# Tuning a nanobody against an ArsR/SmtB transcription factor

The target is a metalloregulator ArsR/SmtB family transcription factor from Actinomycetota: MAMNQGLDATALAAPDGAADDAAAFLFHGFADASRLRLLRHLLTGPHRVRDLTEHVGLAQSTVSRHLACLRDCGLVDSRAQGRASVFSLTHPDLVLALLGAADEVLDATGAPCRGHAHPDARPTDHLDGEPS

The starting nanobody, numbered sequentially along its chain, is: EVQLVESGGGLVQPGGSLRLSCAASGGTSSINIMGWFRQAPGKEREFVAAILMNGRYTAYADSVKGRFTISADNSKNTAYLQMNSLKPEDTAVYYCAKGLDPPSADWGQGTLVTVSS

This is the structural model for those sequences.
Amino acid sequence: MAMNQGLDATALAAPDGAADDAAAFLFHGFADASRLRLLRHLLTGPHRVRDLTEHVGLAQSTVSRHLACLRDCGLVDSRAQGRASVFSLTHPDLVLALLGAADEVLDATGAPCRGHAHPDARPTDHLDGEPS
Amino acid sequence: EVQLVESGGGLVQPGGSLRLSCAASGGTSSINIMGWFRQAPGKEREFVAAILMNGRYTAYADSVKGRFTISADNSKNTAYLQMNSLKPEDTAVYYCAKGLDPPSADWGQGTLVTVSS
């Protein structure tokens, strides 16, 4: 009894191993520029898949795969509205807060992970243009 | 028992400007997000804008981008909505919210904005 309950996370699994795996899985949901654009757009409320597809400018099959990934991470859900599938954030407050924290880290570090040359020019103005 | 007090609504001509304020008091949350929603007669309440109160992140509905600006004074726990280039379609009751998820958000009483010639 106690030994199996100790497997709940405290006695058998490395204390942080399952939590680290879950966090890594969650961050994978965020680790794509298109998925980030989808999440940002969904902060404004529910959207049809067509609207999301037009917003990100990708093929619908690609957007559907991204939405499935986000749903598997628990970040979005869908419902039928007429003939359309409508997606919304399950936790819009948490998503907005996490994106804000990410922007704060990028500002503090100067965005070194960009690595792939930000040739313009994309001026680092994403740091200047973030805030309201 | 969060209390939200909106102010700044009124009657304005098309092309005009208004600034809404929302002061929050009471309650505490680990996440401090404030926003504005609006509801026109016969329509559902819709998202307008939101801000993370440390100022680091904002979101806007497409219909107001470039015309409305949300800002915050975190020391006063107050959010502001600067509304420029107002159109008759912006006529609505504007509600301040703490939180973005309508079932769990705290709501103000609303302030009427009328855009009419």

All structures and binding effects described here are computed, not measured.

## Variant 1

Would Thr28→Ser/Met53→Leu/Asp101→Asn be considered an affinity-maturing change?

Result: No, predicted affinity erodes sharply, and the parent sequence stays.

In the parent, Asp101 of CDR3 rests against target Pro92, while Thr28 and Met53 have no lasting contact. The variant cannot be placed reliably on the target, and the old contacts do not explain why such mild mutations cost so much.

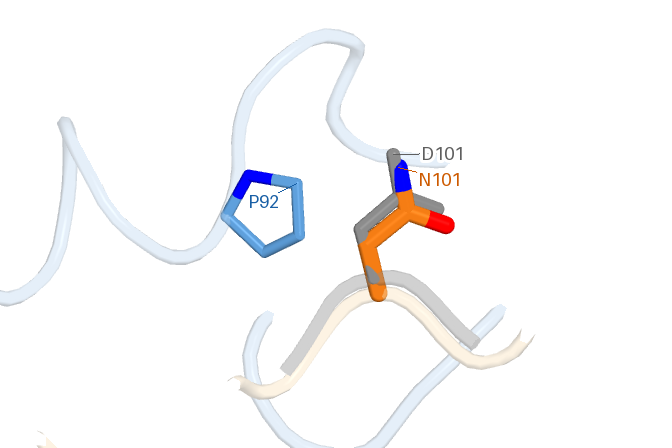
Asp101→Asn beside target Pro92, with the old side chain gray, the new one orange and the target blue. Only one of the repeated predictions is pictured each time, with dashes for its possible hydrogen bonds; the text follows the consensus of the predictions, so the two can differ.

## Variant 2

How does Ile51→Leu/Arg56→Leu affect the thermodynamic favourability of binding?

Result: It drops steeply in the prediction, so neither mutation is kept.

Both positions lie in CDR2. Ile51 makes no regular contact, and Arg56 only grazes target Gly100, Asp103 and Glu104. No dependable binding mode emerges for the variant. Removing a positive charge near two acidic residues may contribute.

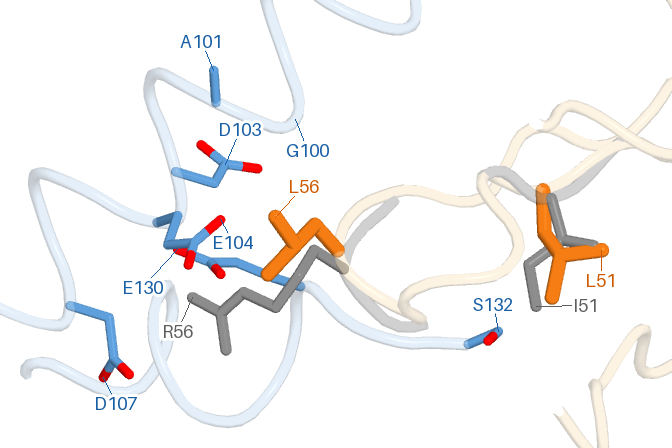
Arg56→Leu/Ile51→Leu laid onto the parent's pose, near target Gly100, Asp103 and Glu104.

## Variant 3

How does Leu52→Gln/Thr58→Ser change binding?

Result: It badly erodes predicted binding, and the parent sequence stands.

The binder's Leu52 lies against Leu96, Ala97 and Gly100, a nonpolar stretch of target helix, while Thr58 has no stable contact. The variant's position is uncertain. Glutamine's amide may find few hydrogen-bond partners on that patch.

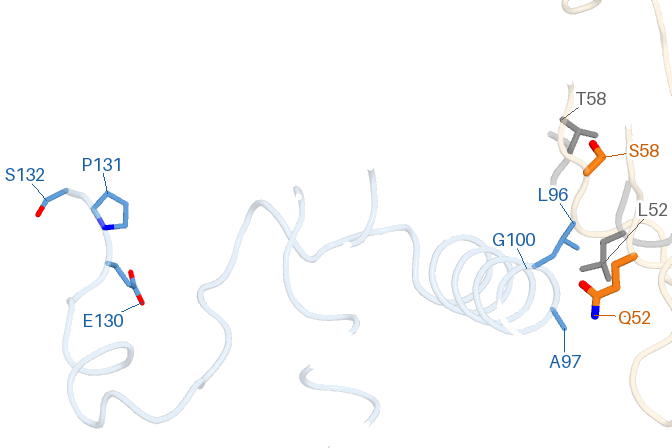
Leu52→Gln/Thr58→Ser with target Leu96, Ala97 and Gly100.

## Variant 4

What is the expected binding outcome of Ile33→Val/Leu100→Val?

Result: Probably much weaker binding, so the pair is dropped.

Ile33 of CDR1 touches target Asp93 and Leu96. Leu100 of CDR3 sits against target Pro92 and Leu96, and its backbone hydrogen-bonds to Asp93. Both side chains shrink around the same patch, and no convincing complex results. Either mutation, or the combination, could be responsible.

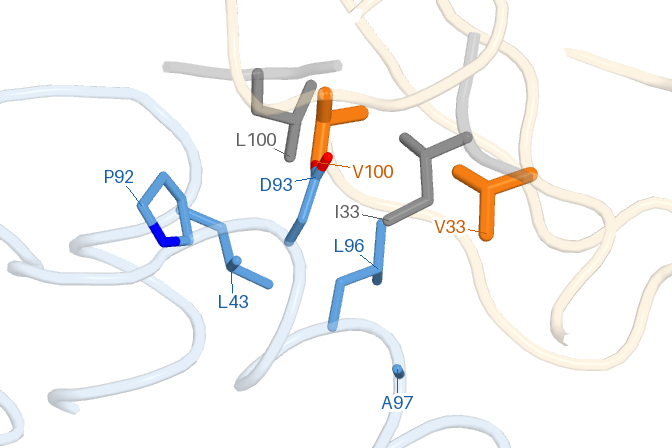
Leu100→Val/Ile33→Val around target Pro92, Asp93 and Leu96.

## Variant 5

Would Arg56→Lys/Gly99→Leu count as affinity maturation?

Result: No, modelled affinity falls a long way, and the parent is retained.

Lysine preserves the charge at binder position 56, on the edge of the interface. The binder's Gly99 only brushes target Asp93, but leucine adds bulk and restricts the backbone there. That could disturb CDR3, although the variant has no trustworthy pose in which to check.

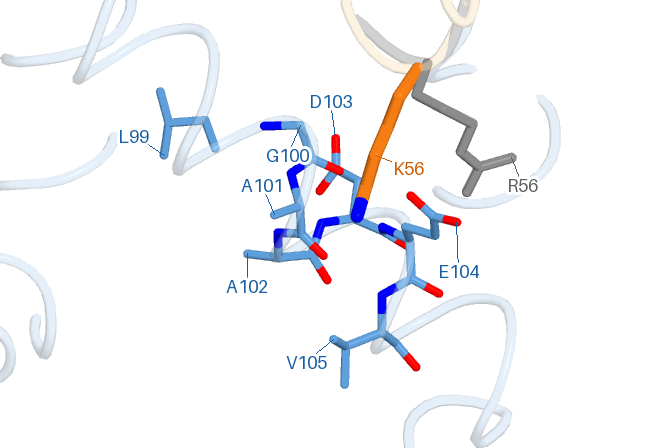
Arg56→Lys laid onto the parent's pose, near target Gly100, Asp103 and Glu104.

## Variant 6

What does Leu52→Arg/Arg56→Gln do to the favourability of binding?

Result: Computed favourability goes far down, and both mutations are discarded.

The pair puts a charge where the binder's Leu52 meets target Leu96, Ala97 and Gly100, and removes one near target Asp103 and Glu104. The docking becomes unclear. Burying arginine against a nonpolar surface is usually costly, which may be part of the problem.

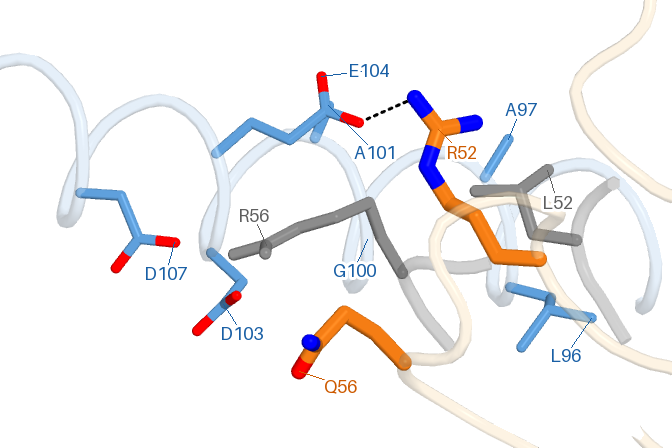
Leu52→Arg/Arg56→Gln facing target Leu96, Ala97, Gly100 and Glu104.

## Variant 7

Briefly, how does Ile51→Tyr/Ala59→Gly change binding?

Result: It greatly weakens predicted binding, leaving the parent in place.

The binder's Ala59 touches target Leu43, and glycine removes the methyl group available for that contact. Position 51 usually points into a nanobody's own core, where tyrosine may be too large. With no credible pose, both explanations remain guesses.

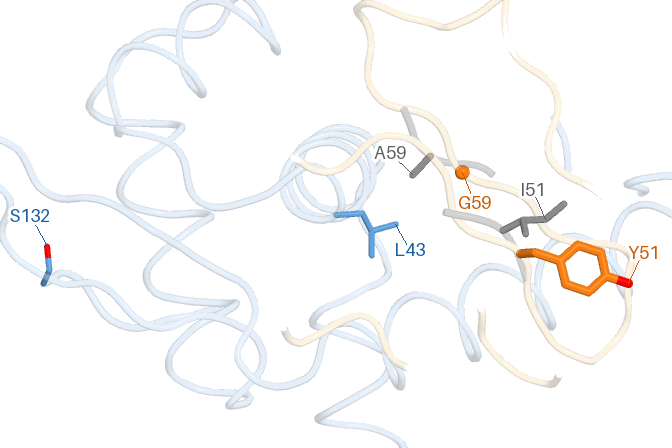
Ala59→Gly/Ile51→Tyr with target Leu43 and Ser132.

## Variant 8

What binding outcome is expected from Ile33→Leu/Thr58→Pro?

Result: Probably greatly diminished binding, so the parent sequence continues.

Leucine moves the branch point of the side chain that meets target Asp93 and Leu96. The binder's Thr58 makes no steady contact, but proline there could distort the backbone between Tyr57 and Ala59, which both do. The variant finds no well-defined position.

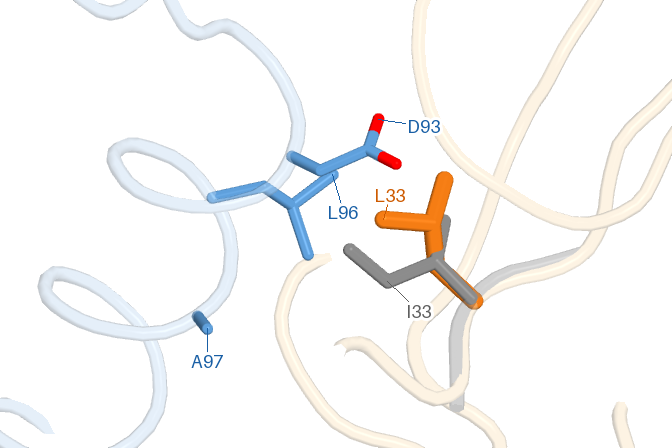
Ile33→Leu laid onto the parent's pose, beside target Asp93, Leu96 and Ala97.

## Variant 9

Is Arg56→Ser/Leu100→Val/Asp101→Val an affinity-maturing change?

Result: No, predicted affinity is far lower, and nothing carries forward.

In the parent, Leu100 and Asp101 both lean on target Pro92, with Arg56 at the rim. The new contacts cannot be read with confidence. Consecutive valines, which branch close to the backbone, may reshape CDR3 where it hydrogen-bonds to target Asp93.

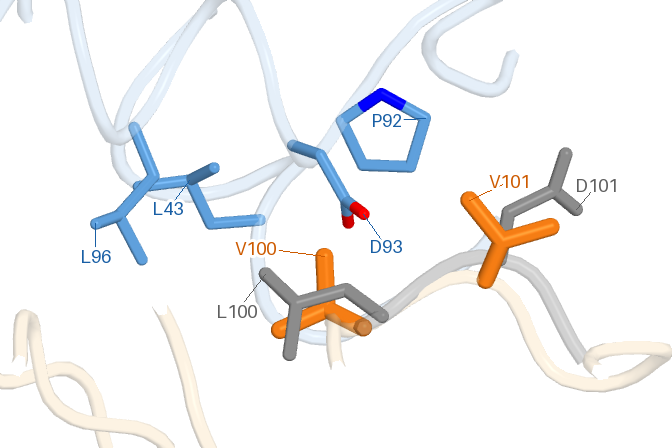
Leu100→Val/Asp101→Val laid onto the parent's pose, near target Pro92, Asp93 and Leu96.

## Variant 10

How does binding favourability respond to Leu52→Ile/Arg56→Asn/Gly99→Val?

Result: It falls heavily in the model, and the parent holds.

Isoleucine keeps binder position 52 nonpolar opposite target Leu96 and Ala97, yet no reliable complex forms. Shape may matter there as well as polarity. However, the variant also loses the charge of Arg56 and the flexibility of Gly99, so the cause is unresolved.

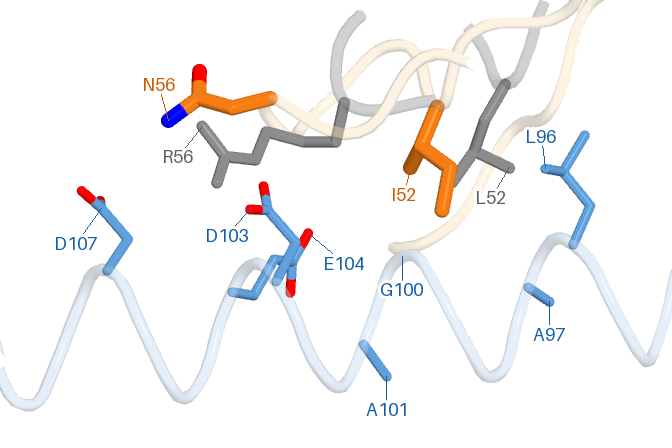
Leu52→Ile/Arg56→Asn near target Leu96, Ala97, Gly100 and Glu104.

## Variant 11

In short, how does Thr28→Ser/Ile33→Val change binding?

Result: It boosts predicted binding, and this variant becomes the parent sequence.

Val33 keeps isoleucine's contacts with target Asp93 and Leu96, and Ser28, like threonine, has no lasting contact. The binder's Ile31 now also reaches Asp93, so CDR1 may sit a little closer. Neither mutation can take sole credit. Since Val33 is tolerated here, Leu100→Val becomes the likelier culprit in variant 4.

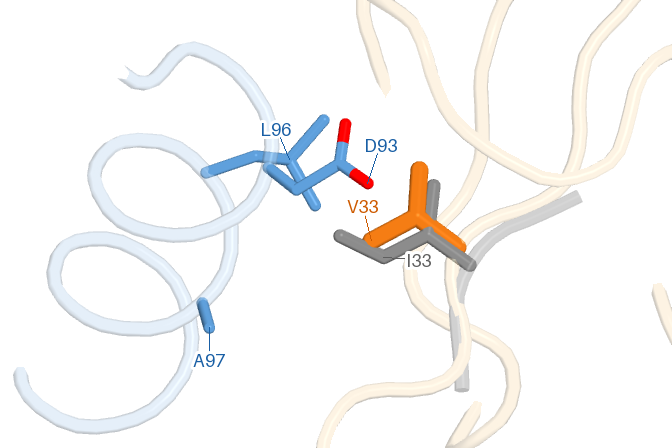
Ile33→Val beside target Asp93, Leu96 and Ala97.

## Variant 12

What should we expect for binding from Ile31→Leu/Leu52→Tyr/Tyr57→Ile?

Result: Probably far poorer binding, so the parent is unchanged.

All three binder residues touch the same target helix. Ile31 meets Asp93, Leu94 and Ala97, and Leu52 meets Leu96 and Ala97. Tyr57 spans Leu96, Leu99, Gly100 and Asp103 while hydrogen-bonding to target Arg40. The variant cannot be docked convincingly, perhaps because Ile57 offers neither a broad ring nor a hydroxyl, or because Tyr52 crowds the helix.

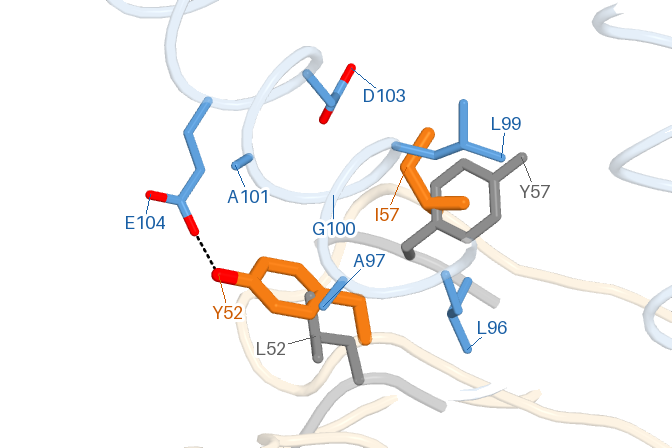
Tyr57→Ile/Leu52→Tyr along target Leu96, Ala97, Gly100 and Asp103.

## Variant 13

Would Arg56→Tyr/Leu100→Val/Asp101→Trp mature affinity?

Result: No, computed affinity erodes severely, and the variant is set aside.

The binder's Arg56 only skims target Glu104, while Leu100 and Asp101 cover target Pro92. No clear pose survives the mutations. Tryptophan may be too bulky here, and valine again shortens the side chain that reaches target Leu96.

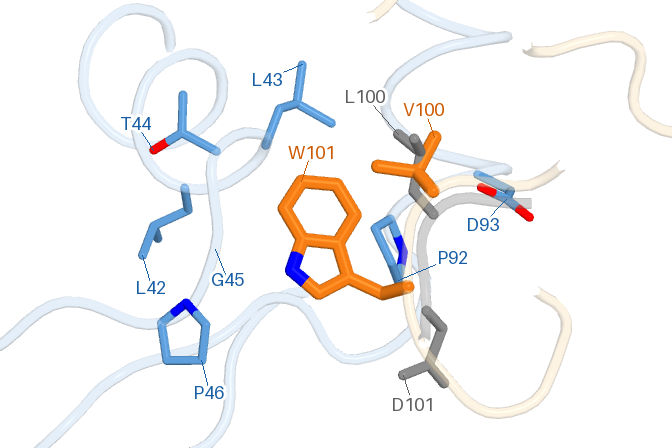
Leu100→Val/Asp101→Trp near target Leu43, Pro92 and Asp93.

## Variant 14

How is the favourability of binding affected by Asn54→Arg/Arg56→His/Leu100→Thr?

Result: It is predicted to go down substantially, so the parent stays.

Thr100 keeps the backbone hydrogen bond to target Asp93 and adds another, but gives up leucine's packing against Pro92 and Leu96. The binder's Ile31 loses target Asp93 and Leu94, and Val33 loses Leu96. Arg54, replacing a residue with no regular contact, takes over the faint touch on target Glu104 that His56 lacks. The extra hydrogen bond apparently cannot make up for the lost packing.

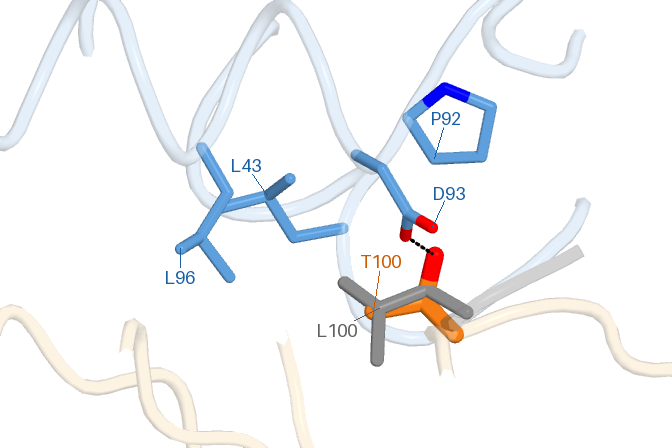
Leu100→Thr with target Leu43, Pro92, Asp93 and Leu96.

## Variant 15

Put simply, how does Ala59→Tyr/Pro102→Gln/Pro103→Asp change binding?

Result: It strengthens modelled binding, and all three mutations enter the parent sequence.

Where Ala59 reaches only target Leu43, Tyr59 lies against Arg40, Leu43 and Thr44 and hydrogen-bonds to the backbone of Arg40. Neither CDR3 proline has a steady contact. Their replacements add little directly: Gln102 grazes target Thr44, Gly45 and Pro46, and the binder's Asp103 makes no lasting contact. The binder's Leu100 loses target Leu96. Tyrosine offers the most visible explanation, but removing two prolines could also help the loop settle.

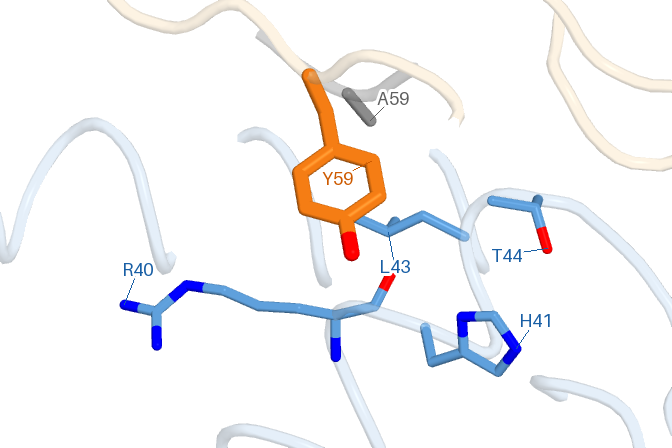
Ala59→Tyr against target Arg40, His41, Leu43 and Thr44.

## Variant 16

What is the expected effect of Ile31→Leu/Asp101→Asn on binding?

Result: Probably much reduced binding, and the pair is not adopted.

The binder's Ile31 touches target Asp93, Leu94 and Ala97, whereas Leu31 keeps only Leu94. Asn101 rests on target Pro92 just as aspartate does, and the binder's Leu52 loses target Leu96. Thinner packing along this helix, with no new contact to offset it, may account for the drop.

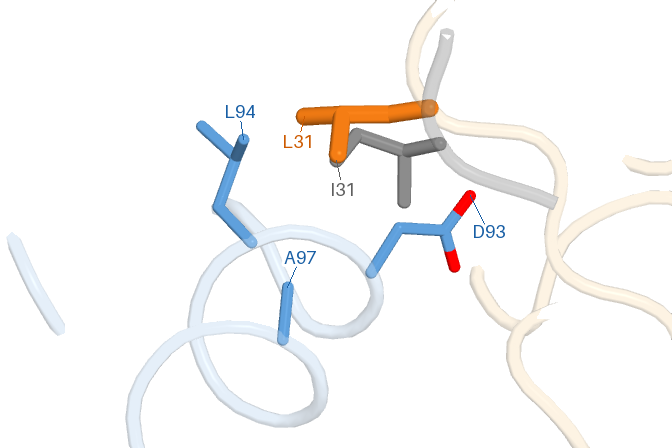
Ile31→Leu beside target Asp93, Leu94 and Ala97.

## Variant 17

Would Ile31→Leu/Gly55→Lys/Asp101→Asn be considered affinity-maturing?

Result: Yes, predicted affinity improves, making this the new parent sequence.

Leu31 holds target Asp93 and Leu94 but not Ala97, and Asn101 stays on target Pro92. The binder's Tyr57 trades target Leu96 and Leu99 for Ala97, Ala101 and a hydrogen bond to Glu104, while Leu52 again loses Leu96.

Only Gly55→Lys separates this from variant 16, so it makes the difference in this background. Yet Lys55, like the glycine, has no stable contact. It may act indirectly, by reshaping CDR2 or complementing the target's nearby acidic residues.

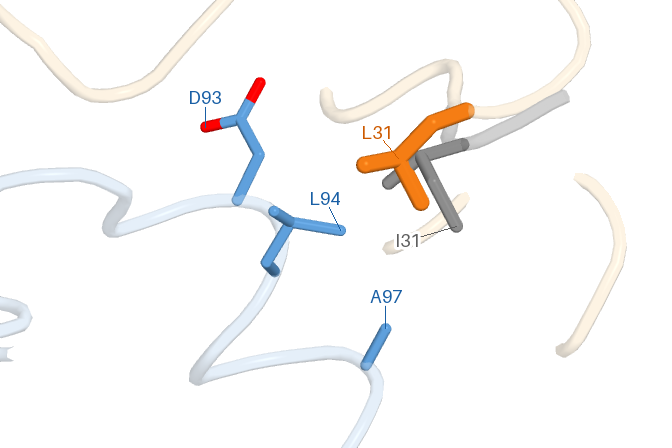
Ile31→Leu with target Asp93, Leu94 and Ala97.

## Variant 18

What happens to the favourability of binding with Leu31→Pro/Tyr59→Asp?

Result: It goes down sharply in the prediction, and the parent is kept.

The parent's Leu31 lies against target Asp93 and Leu94, and its Tyr59 covers Arg40 and Leu43 while hydrogen-bonding to the Arg40 backbone. The variant has no dependable pose. Proline may bend CDR1, and aspartate, though opposite in charge to Arg40, lacks tyrosine's reach and nonpolar surface.

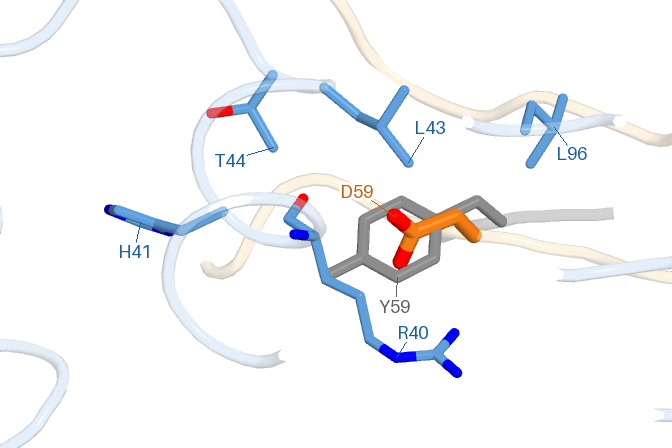
Tyr59→Asp facing target Arg40, Leu43 and Thr44.

## What this target wants from a binder

The best design is variant 17, with far better predicted binding than the start and a moderately confident interface: EVQLVESGGGLVQPGGSLRLSCAASGGSSSLNVMGWFRQAPGKEREFVAAILMNKRYTYYADSVKGRFTISADNSKNTAYLQMNSLKPEDTAVYYCAKGLNQDSADWGQGTLVTVSS

It carries Thr28→Ser/Ile31→Leu/Ile33→Val/Gly55→Lys/Ala59→Tyr/Asp101→Asn/Pro102→Gln/Pro103→Asp.

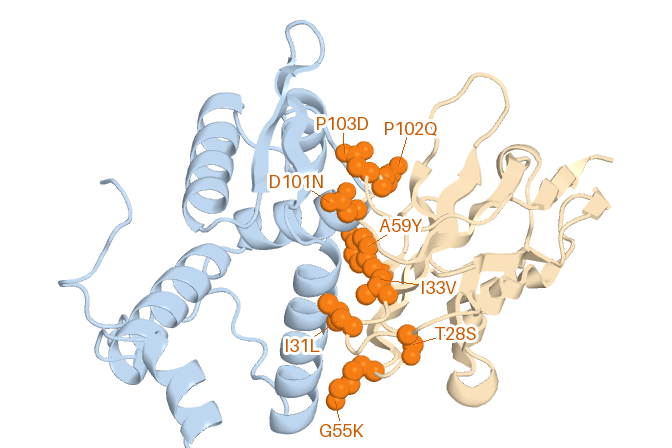
The final complex, with the target pale blue, the binder pale orange and side chains that differ from the start as orange spheres.

The predictions favor aliphatic side chains along the target helix that begins around Pro92. The binder's Leu31 meets Asp93 and Leu94, Val33 meets Asp93 and Leu96, and Leu52 meets Ala97. Binder Leu100 and Asn101 cover Pro92, with the Leu100 backbone hydrogen-bonded to Asp93.

They also favor aromatic residues, particularly tyrosines that both pack and hydrogen-bond. The binder's Tyr57 lies over target Ala97, Gly100 and Ala101 and bonds to Glu104. Tyr59 covers Arg40 and Leu43 on another helix, where framework Phe47 touches Thr44. At the edges, the favored design keeps Lys55 and Arg56 positive, and its Asp103 forms a salt bridge with target Arg79.

The predictions argue against replacing the binder's Leu52, Arg56, Gly99 or Leu100, shrinking either tyrosine, or putting proline at 31 or 58. Those mutations always come with others, so each warning is tentative, and as variants 16 and 17 show, one added mutation can reverse a predicted outcome.